# Side-chain changes in a minibinder against a CheW-like domain

The target is a CheW-like domain-containing protein from Acidobacteriota.

Target sequence: MTESRTLLHVRAAGRQLLLPVIDLREVVAFTQVTSLPGGPRGIEGVVLHQGEFLPVLDWAAMTGGPEPLPPASVMAVLRRRLGLPLERLIGTLEVSEAGWREAPEGDPWHSILAGLCTVGEQEVPLLDPERLLALLHRLRKDR

Starting binder sequence: SAKKKFKKFAKELLKFKAKSKNAKISKKELKKKLKKAEKYMDMWDNAESESLLDIFVEYIKVLFEIVDGLAATKKERKELIDLMNKFAKEN

Predicted starting complex, target first:
């Protein structure tokens, strides 16, 4: 039996992107980020969210572009307590894991993607939050 | 380096404290919190993947405890936030 996933369809960092809903706590309006001295490569700063400090991802640092990033209007909050800035929400999808394809190794996002999914006539990357966190962790060790 | 940049930021916070008339935090307490923040930066380098963001959140908490302890007014709080942004952007 092939499992299906509910995915959030968004735009982020100049690309369409699919986010697994099971890995999200919520999606909220994006607020101004406070930049801090010190911190890992790949974190833009922090926002105050519901009385808690929430680190906010720097898409450009994690993926190599674009710079400047398109303005974000919303933020996806991962269950792993990391904020992902998003340009906008497009919708939700249900997809079978059997329909995913491997992302090309030449894609600058390759290390953080679970694969590509066909959405209409387009190939849309699917984020793997655990791979995203692994890259973030790896970048702190690059000296 | 990140530690070198942090130490410069810490010197500016100590200067701010020296000029402060109504801060809630003593100079001794400020130095202790600055050492704690630096300790979190060290823990960071050795963190496992699943701990990294939690350690960063604790670092953030210490920085805002310092801000809240130094600032007696909303204007002073904004000045300290702007100082953090300044040192985040240098390099």
């Amino acid at each position: 039996m092939t499992e299906s996933r509910t995915l959030l369809h968004v735009r982020a960092a100049g690309r369409q992107l699919l986010l697994p809903v099971i890995d999200l706590r919520e999606v909220v309006a994006f607020t101004q980020v406070t930049s801090l001295p010190g911190g890992p490569r790949g974190i833009e700063g922090v926002v105050l969210h519901q009385g808690e400090f929430l680190p906010v991802l720097d898409w450009a640092a994690m993926t190599g572009g674009p710079e400047p990033l398109p303005p974000a209007s919303v933020m996806a909050v991962l269950r792993r307590r990391l904020g992902l800035p998003l340009e906008r929400l497009i919708g939700t999808l249900e997809v079978s894991e059997a329909g995913w394809r491997e992302a090309p190794e030449g894609d600058p996002w390759h290390s953080i993607l679970a694969g590509l999914c066909t959405v209409g006539e387009q190939e849309v990357p699917l984020l793997d939050p655990e791979r995203l966190l692994a890259l973030l962790h790896r970048l702190r060790k690059d000296r | 380096s990140a530690k070198k940049k942090f130490k410069k930021f810490a010197k500016e916070l100590l200067k701010f404290k020296a000029k402060s008339k109504n801060a809630k935090i003593s100079k001794k307490e400020l130095k202790k919190k600055l050492k704690k923040a630096e300790k979190y930066m060290d823990m960071w380098d050795n963190a496992e993947s699943e701990s990294l963001l939690d350690i960063f959140v604790e670092y953030i908490k210490v920085l805002f405890e310092i801000v809240d302890g130094l600032a007696a007014t909303k204007k002073e709080r904004k000045e300290l936030i702007d100082l953090m942004n300044k040192f985040a952007k240098e390099n």

All structures here are predicted, and every binding outcome is computed from them rather than measured.

## Step 1. Tryptophan in place of Phe64

In the starting design, which serves as the current lead, Phe64 of helix 3 rests against the target's Phe53. The binder with tryptophan here is predicted to roughly match the lead, so the change is not kept. The larger ring also reaches target Thr34, Leu36 and Val46, but phenylalanine apparently covers enough of this patch already.

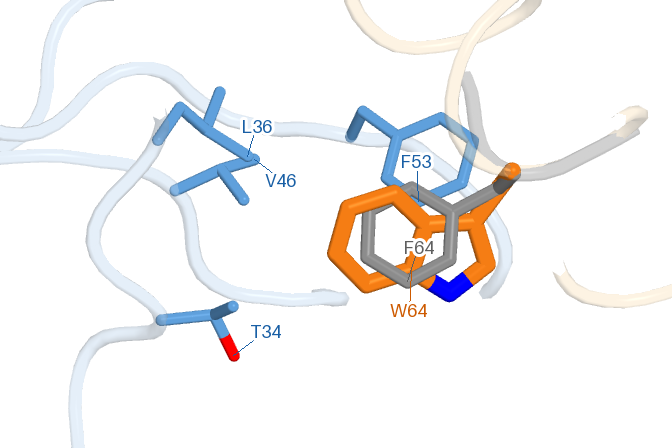
Tryptophan (new, orange) in place of binder Phe64 (old, gray), with target Thr34, Leu36, Val46 and Phe53 in blue. The close-ups each come from a single predicted structure, whose polar contacts are dashed; the text goes by what most predictions agree on, which may be fewer bonds.

## Step 2. Leucine in place of Trp44

Binder Trp44, in helix 2, lies against target Gly39 and Pro40 and makes a backbone hydrogen bond to Arg140. Of the current lead and the leucine variant, the better predicted binder is the variant, by a wide margin, and it becomes the lead.

Leu44 trades those contacts for one with target Arg143. Binder Tyr59 and Ala88 gain packing against target Pro37, while binder Leu53 loses touch with target Leu82. The bulky indole may have kept the binder from settling against the loop that carries Pro37.

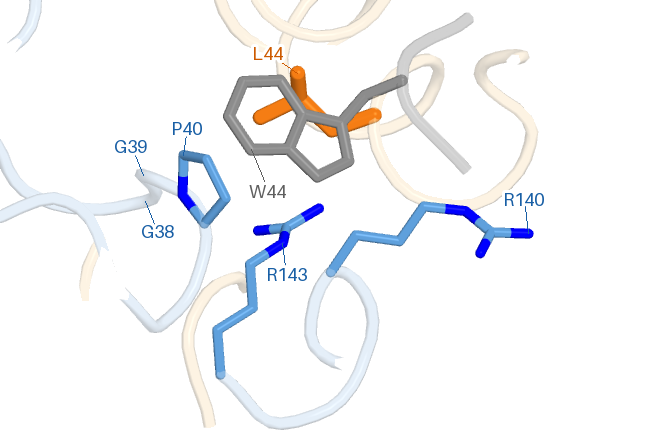
Leucine in place of Trp44, with target Gly38, Gly39, Pro40, Arg140 and Arg143.

## Step 3. Alanine in place of Phe64

This change removes the binder ring that meets target Phe53. For predicted binding, it is strongly detrimental, and Phe64 stays. Ala64 still touches Phe53, but a methyl group buries far less surface than an aromatic ring, which probably accounts for the loss.

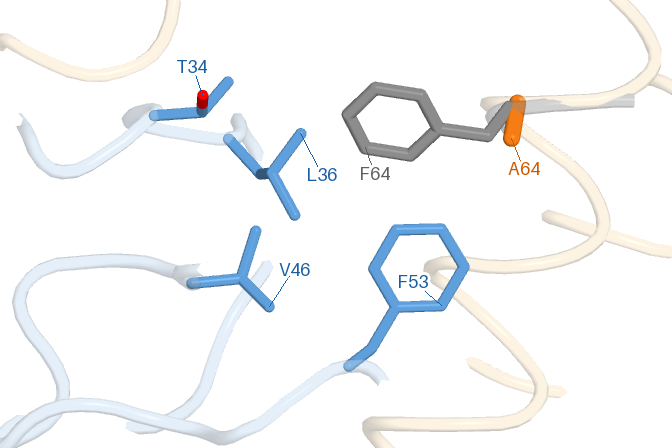
Alanine in place of Phe64, with target Thr34, Leu36, Val46 and Phe53.

## Step 4. Valine in place of Met84

Met84, in the binder's helix 4, lies against target Leu36 and Pro37. In the valine variant, the binder's modelled hold on the target is much weaker, and the lead stands. The variant cannot be placed reliably on the target, so its contacts are unknown. Short, branched valine plausibly lacks the reach of flexible methionine, and it is also less suited to a helix.

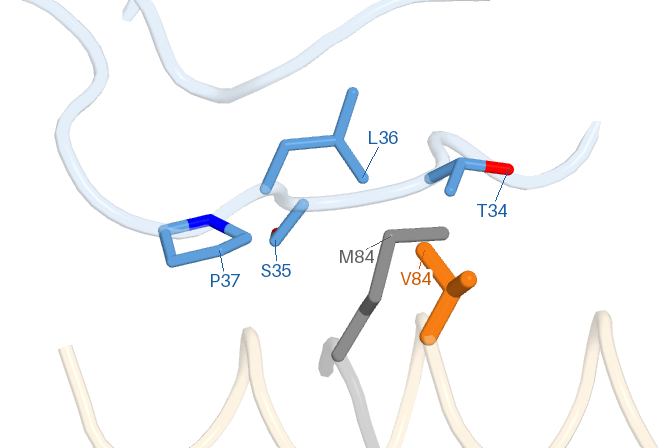
Valine in place of Met84, with target Thr34, Ser35, Leu36 and Pro37.

## Step 5. Leucine in place of Asp45

Binder Asp45, in helix 2, forms a salt bridge with target Arg143, touches Lys141 and makes a backbone hydrogen bond to Arg140. The binder with leucine here is predicted to underperform the current lead badly and is set aside.

Leu45 keeps the Arg140 and Lys141 contacts, but Arg143 loses the salt bridge, its packing with binder Leu44 and its backbone hydrogen bond with binder Ala2. A hydrophobic side chain seems to unsettle this charged stretch of the target, though no single lost contact can be blamed.

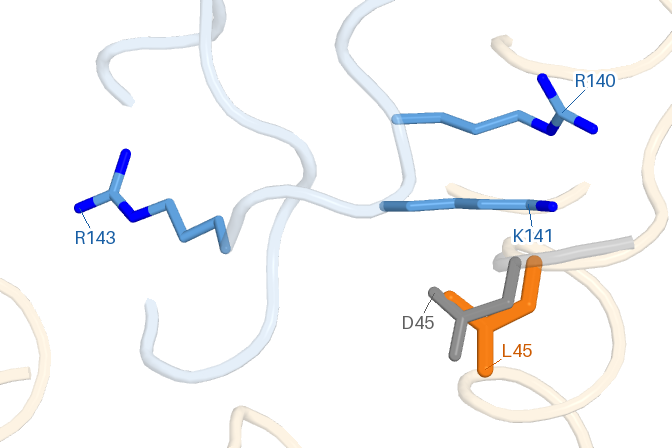
Leucine in place of Asp45, with target Arg140, Lys141 and Arg143.

## Step 6. Histidine in place of Phe56

Phe56, in the binder's helix 3, nestles among target Leu36, Gly39, Pro40, Ile43 and Pro55. Between the current lead and the histidine variant, the prediction heavily favors the lead, which is retained. The modelling yields no dependable arrangement for the variant complex. A smaller, polar ring is probably costly to bury among these nonpolar residues.

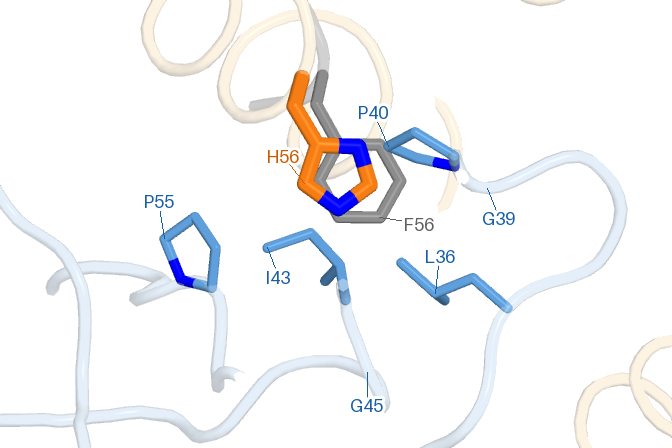
Histidine in place of Phe56, with target Leu36, Gly39, Pro40, Ile43, Gly45 and Pro55.

## Step 7. Leucine in place of Lys61

Binder Lys61, in helix 3, leans on target Phe53. For computed binding, leucine here is highly detrimental, so lysine remains. Leu61 still meets Phe53, and binder Leu44 gains a contact with target Pro40. The contacts do not explain the drop.

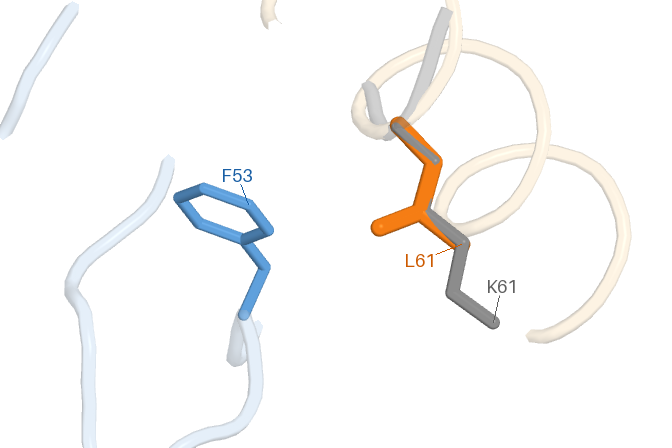
Leucine in place of Lys61, with target Phe53.

## Step 8. Alanine in place of Ile60

Ile60, in the binder's helix 3, contacts target Leu36, Val46 and Phe53. In the alanine variant, the predicted hold on the target is stronger, and this design, carrying Leu44 and Ala60, becomes the current lead.

Ala60 keeps Val46 and Phe53 but no longer reaches Leu36. Binder Phe56 now also touches target Gly45 and Val46, and binder Val57 reaches target Phe53, although binder Phe87 parts from target Pro37. The small side chain likely lets helix 3 sit closer, so that its neighbors pack more fully.

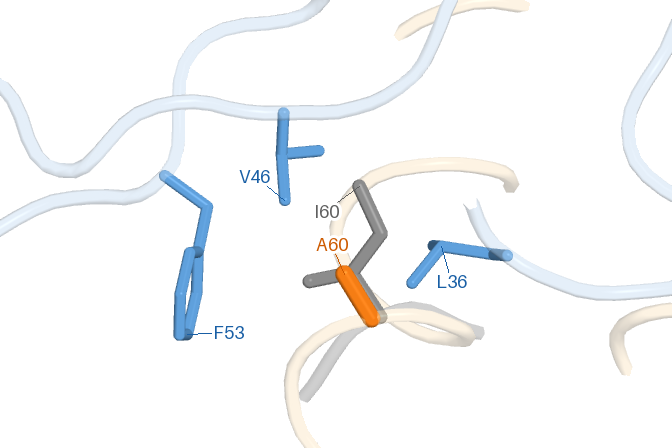
Alanine in place of Ile60, with target Leu36, Val46 and Phe53.

## Step 9. Asparagine in place of Asp45

A neutral amide replaces the binder carboxylate that pairs with target Arg143, beside Arg140 and Lys141. The binder with asparagine is expected to bind about as well as the current lead, which keeps Asp45.

Asn45 retains only the backbone hydrogen bond to Arg140. Binder Ala47 gains a backbone bond to that same arginine, and binder Leu44 touches target Pro40. The salt bridge thus appears dispensable; taken with the leucine result, this suggests that polarity matters more than charge here.

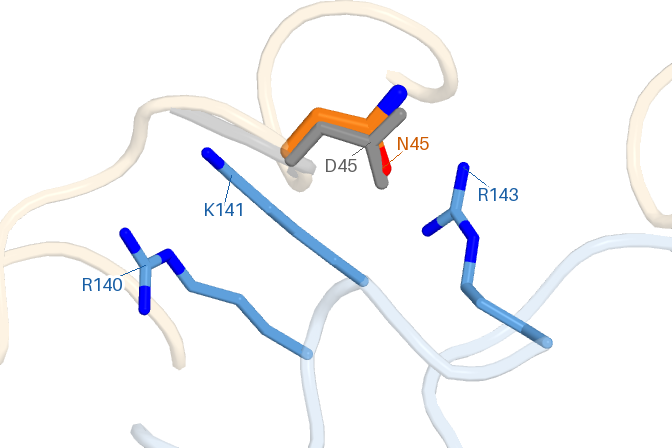
Asparagine in place of Asp45, with target Arg140, Lys141 and Arg143.

## Step 10. Methionine in place of Phe9

Phe9, in the binder's helix 1, rests on target Pro37. Of the current lead and the methionine variant, neither is clearly the better predicted binder, so the lead stands. Met9 also touches Pro37, while contacts lapse between binder Met84 and that proline and between binder Asn85 and target Thr34. A flexible nonpolar chain seems an adequate substitute for the ring.

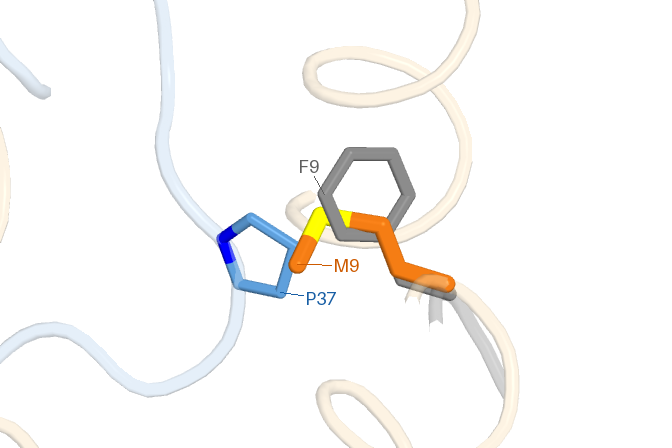
Methionine in place of Phe9, with target Pro37.

## Step 11. Leucine in place of Phe6

Binder Phe6, also in helix 1, only grazes target Pro37. For modelled binding, leucine here is essentially neutral and is not carried forward. Leu6 makes equally faint contact, so the position probably contributes little to the interface.

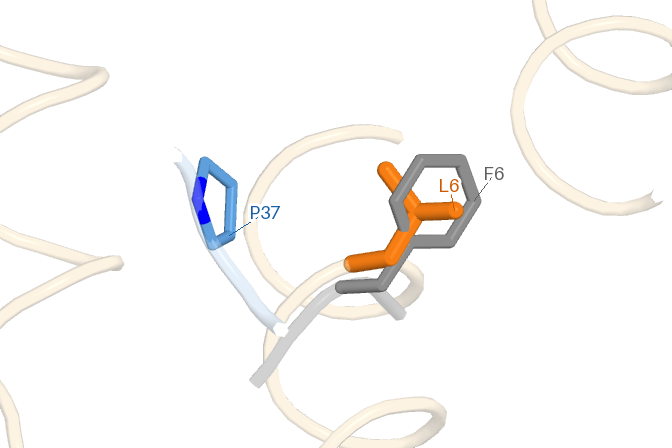
Leucine in place of Phe6, with target Pro37.

## Step 12. Tyrosine in place of Lys61

This change puts an aromatic ring where the binder's lysine meets target Phe53. In the tyrosine variant, the computed hold on the target is about the same, and Lys61 stays. Tyr61 touches Phe53 and finds no new partner, suggesting that the positive charge is unnecessary and that a ring adds little.

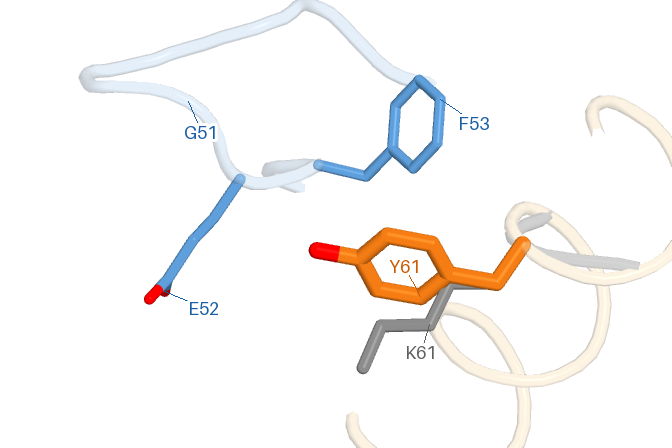
Tyrosine in place of Lys61, with target Gly51, Glu52 and Phe53.

## Step 13. Glutamine in place of Ala60

Binder Ala60 fits against target Val46 and Phe53. The binder with glutamine here is predicted to fall far short of the current lead and is dropped.

Gln60 touches Leu36 and Val46 of the target but not Phe53. Binder Ala2, Phe56 and Val57 lose their contacts with target Gly38, Leu36 and Phe53, respectively. The longer side chain probably props the helix away while pushing a polar amide into a hydrophobic patch.

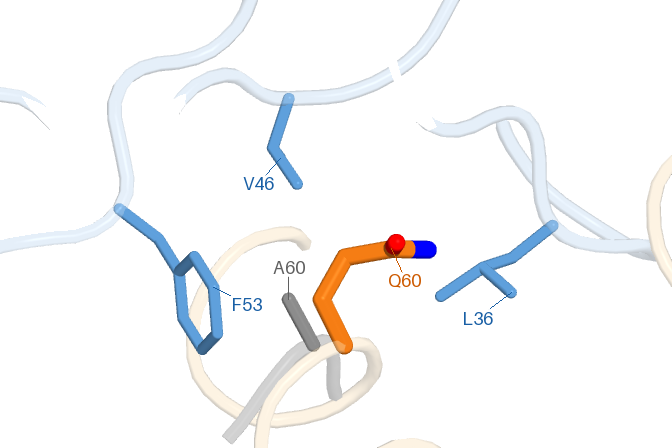
Glutamine in place of Ala60, with target Leu36, Val46 and Phe53.

## Step 14. Tyrosine in place of Phe9

The binder ring that covers target Pro37 acquires a hydroxyl group. Between the current lead and this variant, predicted binding favors neither, and Phe9 remains. Tyr9 keeps the proline contact, and binder Lys5 now packs there too. As with methionine, supplying nonpolar surface to Pro37 appears sufficient.

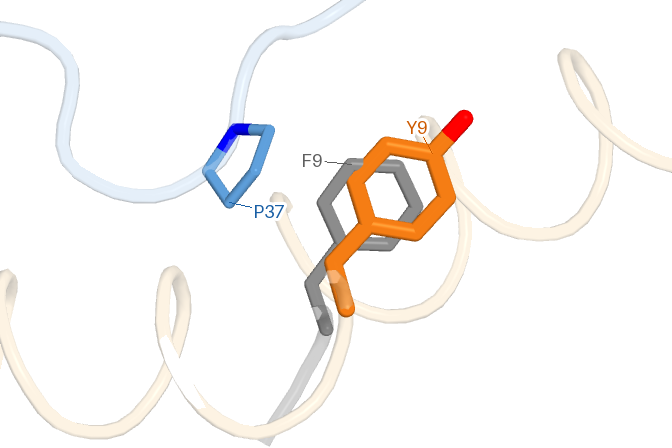
Tyrosine in place of Phe9, with target Pro37.

## Step 15. Valine in place of Lys61

A short, branched side chain replaces the binder lysine lying against target Phe53. For predicted binding, the change is about neutral, leaving the lead as it is. Val61 still touches Phe53, as does every residue tried here. Leucine's poor showing remains unexplained, though it was tested with Ile60 next door, whereas tyrosine and valine sit beside Ala60.

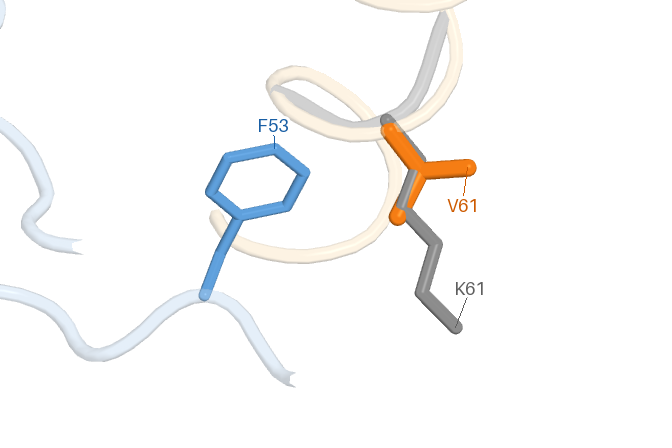
Valine in place of Lys61, with target Phe53.

## Step 16. Glutamine in place of Lys5

Lys5, in the binder's helix 1, just brushes target Pro37 and Gly38. In the glutamine variant, the modelled hold is essentially unchanged, and the change is not adopted. Gln5 rests on Pro37 and hydrogen-bonds to the backbone of Gly38. At the rim of an interface, such a bond may merely replace one with water.

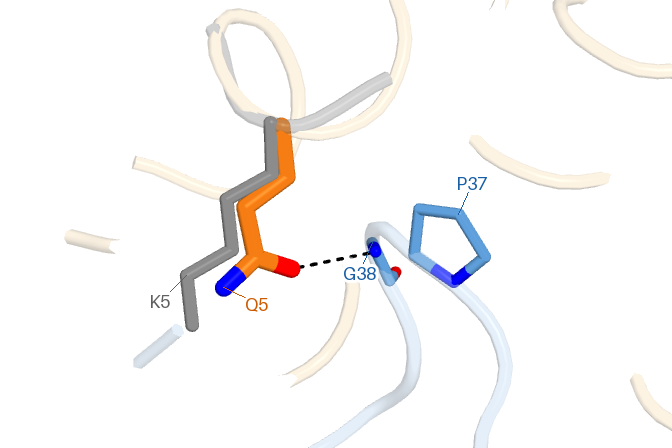
Glutamine in place of Lys5, with target Pro37 and Gly38.

## Step 17. Tryptophan in place of Ala88

Ala88, in the binder's helix 4, sits against target Ser35, Leu36 and Pro37. The binder with tryptophan here is predicted to underperform the current lead, so alanine stays.

Trp88 keeps Ser35 and Leu36 but exchanges Pro37 for target Glu44. Binder Ile81 takes over from Asn85 against target Thr34, binder Leu44 touches target Pro40, and binder Ala47 gains a backbone hydrogen bond to target Arg140. Despite these additions, the indole may be too large for a close fit of helix 4 against the loop.

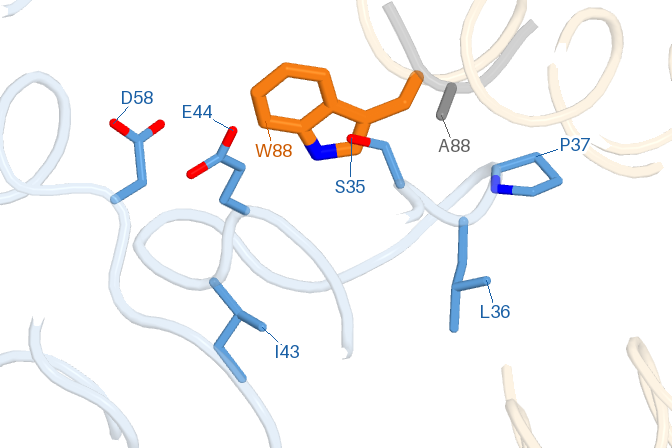
Tryptophan in place of Ala88, with target Ser35, Leu36, Pro37, Ile43, Glu44 and Asp58.

## Step 18. Phenylalanine in place of Leu44

Binder Leu44, in helix 2, touches target Arg143. Of the current lead and the phenylalanine variant, neither comes out clearly ahead in computed binding, and leucine is retained.

Phe44 keeps Arg143 and adds target Gly39, Pro40 and a backbone hydrogen bond to Arg140, while binder Leu52 loses target Leu136. Tryptophan made those added contacts too, so its drawback is more likely its greater size, or its failure to engage Arg143, than its aromatic character.

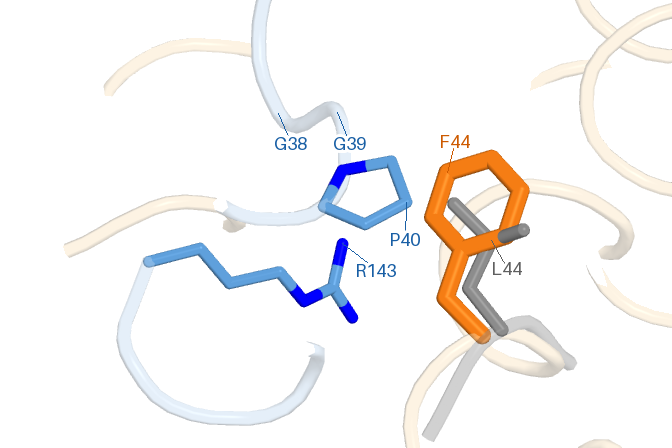
Phenylalanine in place of Leu44, with target Gly38, Gly39, Pro40 and Arg143.

## The final design

The best design has leucine in place of Trp44 and alanine in place of Ile60. It is predicted to bind far better than the start, and its interface is modelled with confidence.

Final binder sequence: SAKKKFKKFAKELLKFKAKSKNAKISKKELKKKLKKAEKYMDMLDNAESESLLDIFVEYAKVLFEIVDGLAATKKERKELIDLMNKFAKEN

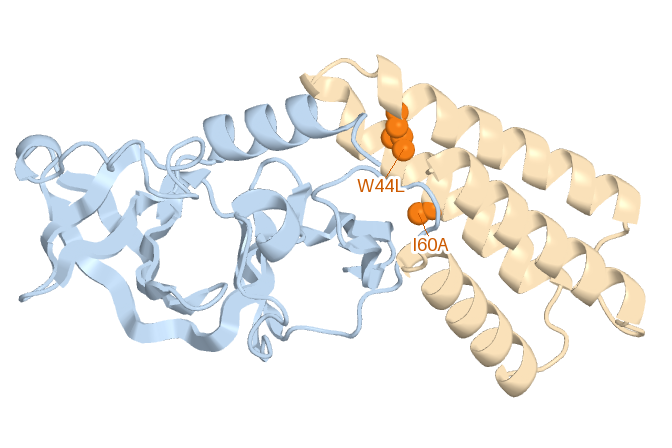
The final complex, with the target pale blue, the binder pale orange and the changed side chains, Leu44 and Ala60, as orange spheres.

## What this target wants from a binder

The predictions favor a closely fitting hydrophobic face on helix 3, laid over target Leu36, Val46, Phe53 and Pro55. On the binder, that means a nonpolar ring at position 56, a large aromatic at 64 and a small residue such as alanine at 60. Helix 4 does best against target Leu36 and Pro37 with long, flexible methionine at 84 and compact alanine at 88.

Beside target Arg140 and Arg143, the predictions favor leucine or phenylalanine at binder position 44 and a small polar residue, aspartate or asparagine, at 45. Binder positions 5, 6 and 9 tolerate the changes tried, and 61 accepts lysine, tyrosine or valine.

The predictions argue against histidine at 56, glutamine or isoleucine at 60, tryptophan at 44 or 88, alanine at 64, valine at 84 and leucine at 45, as well as leucine at 61 when it neighbors Ile60. Extra contacts alone do not improve predicted binding; both gains come from smaller side chains that appear to let the rest of the interface fit better.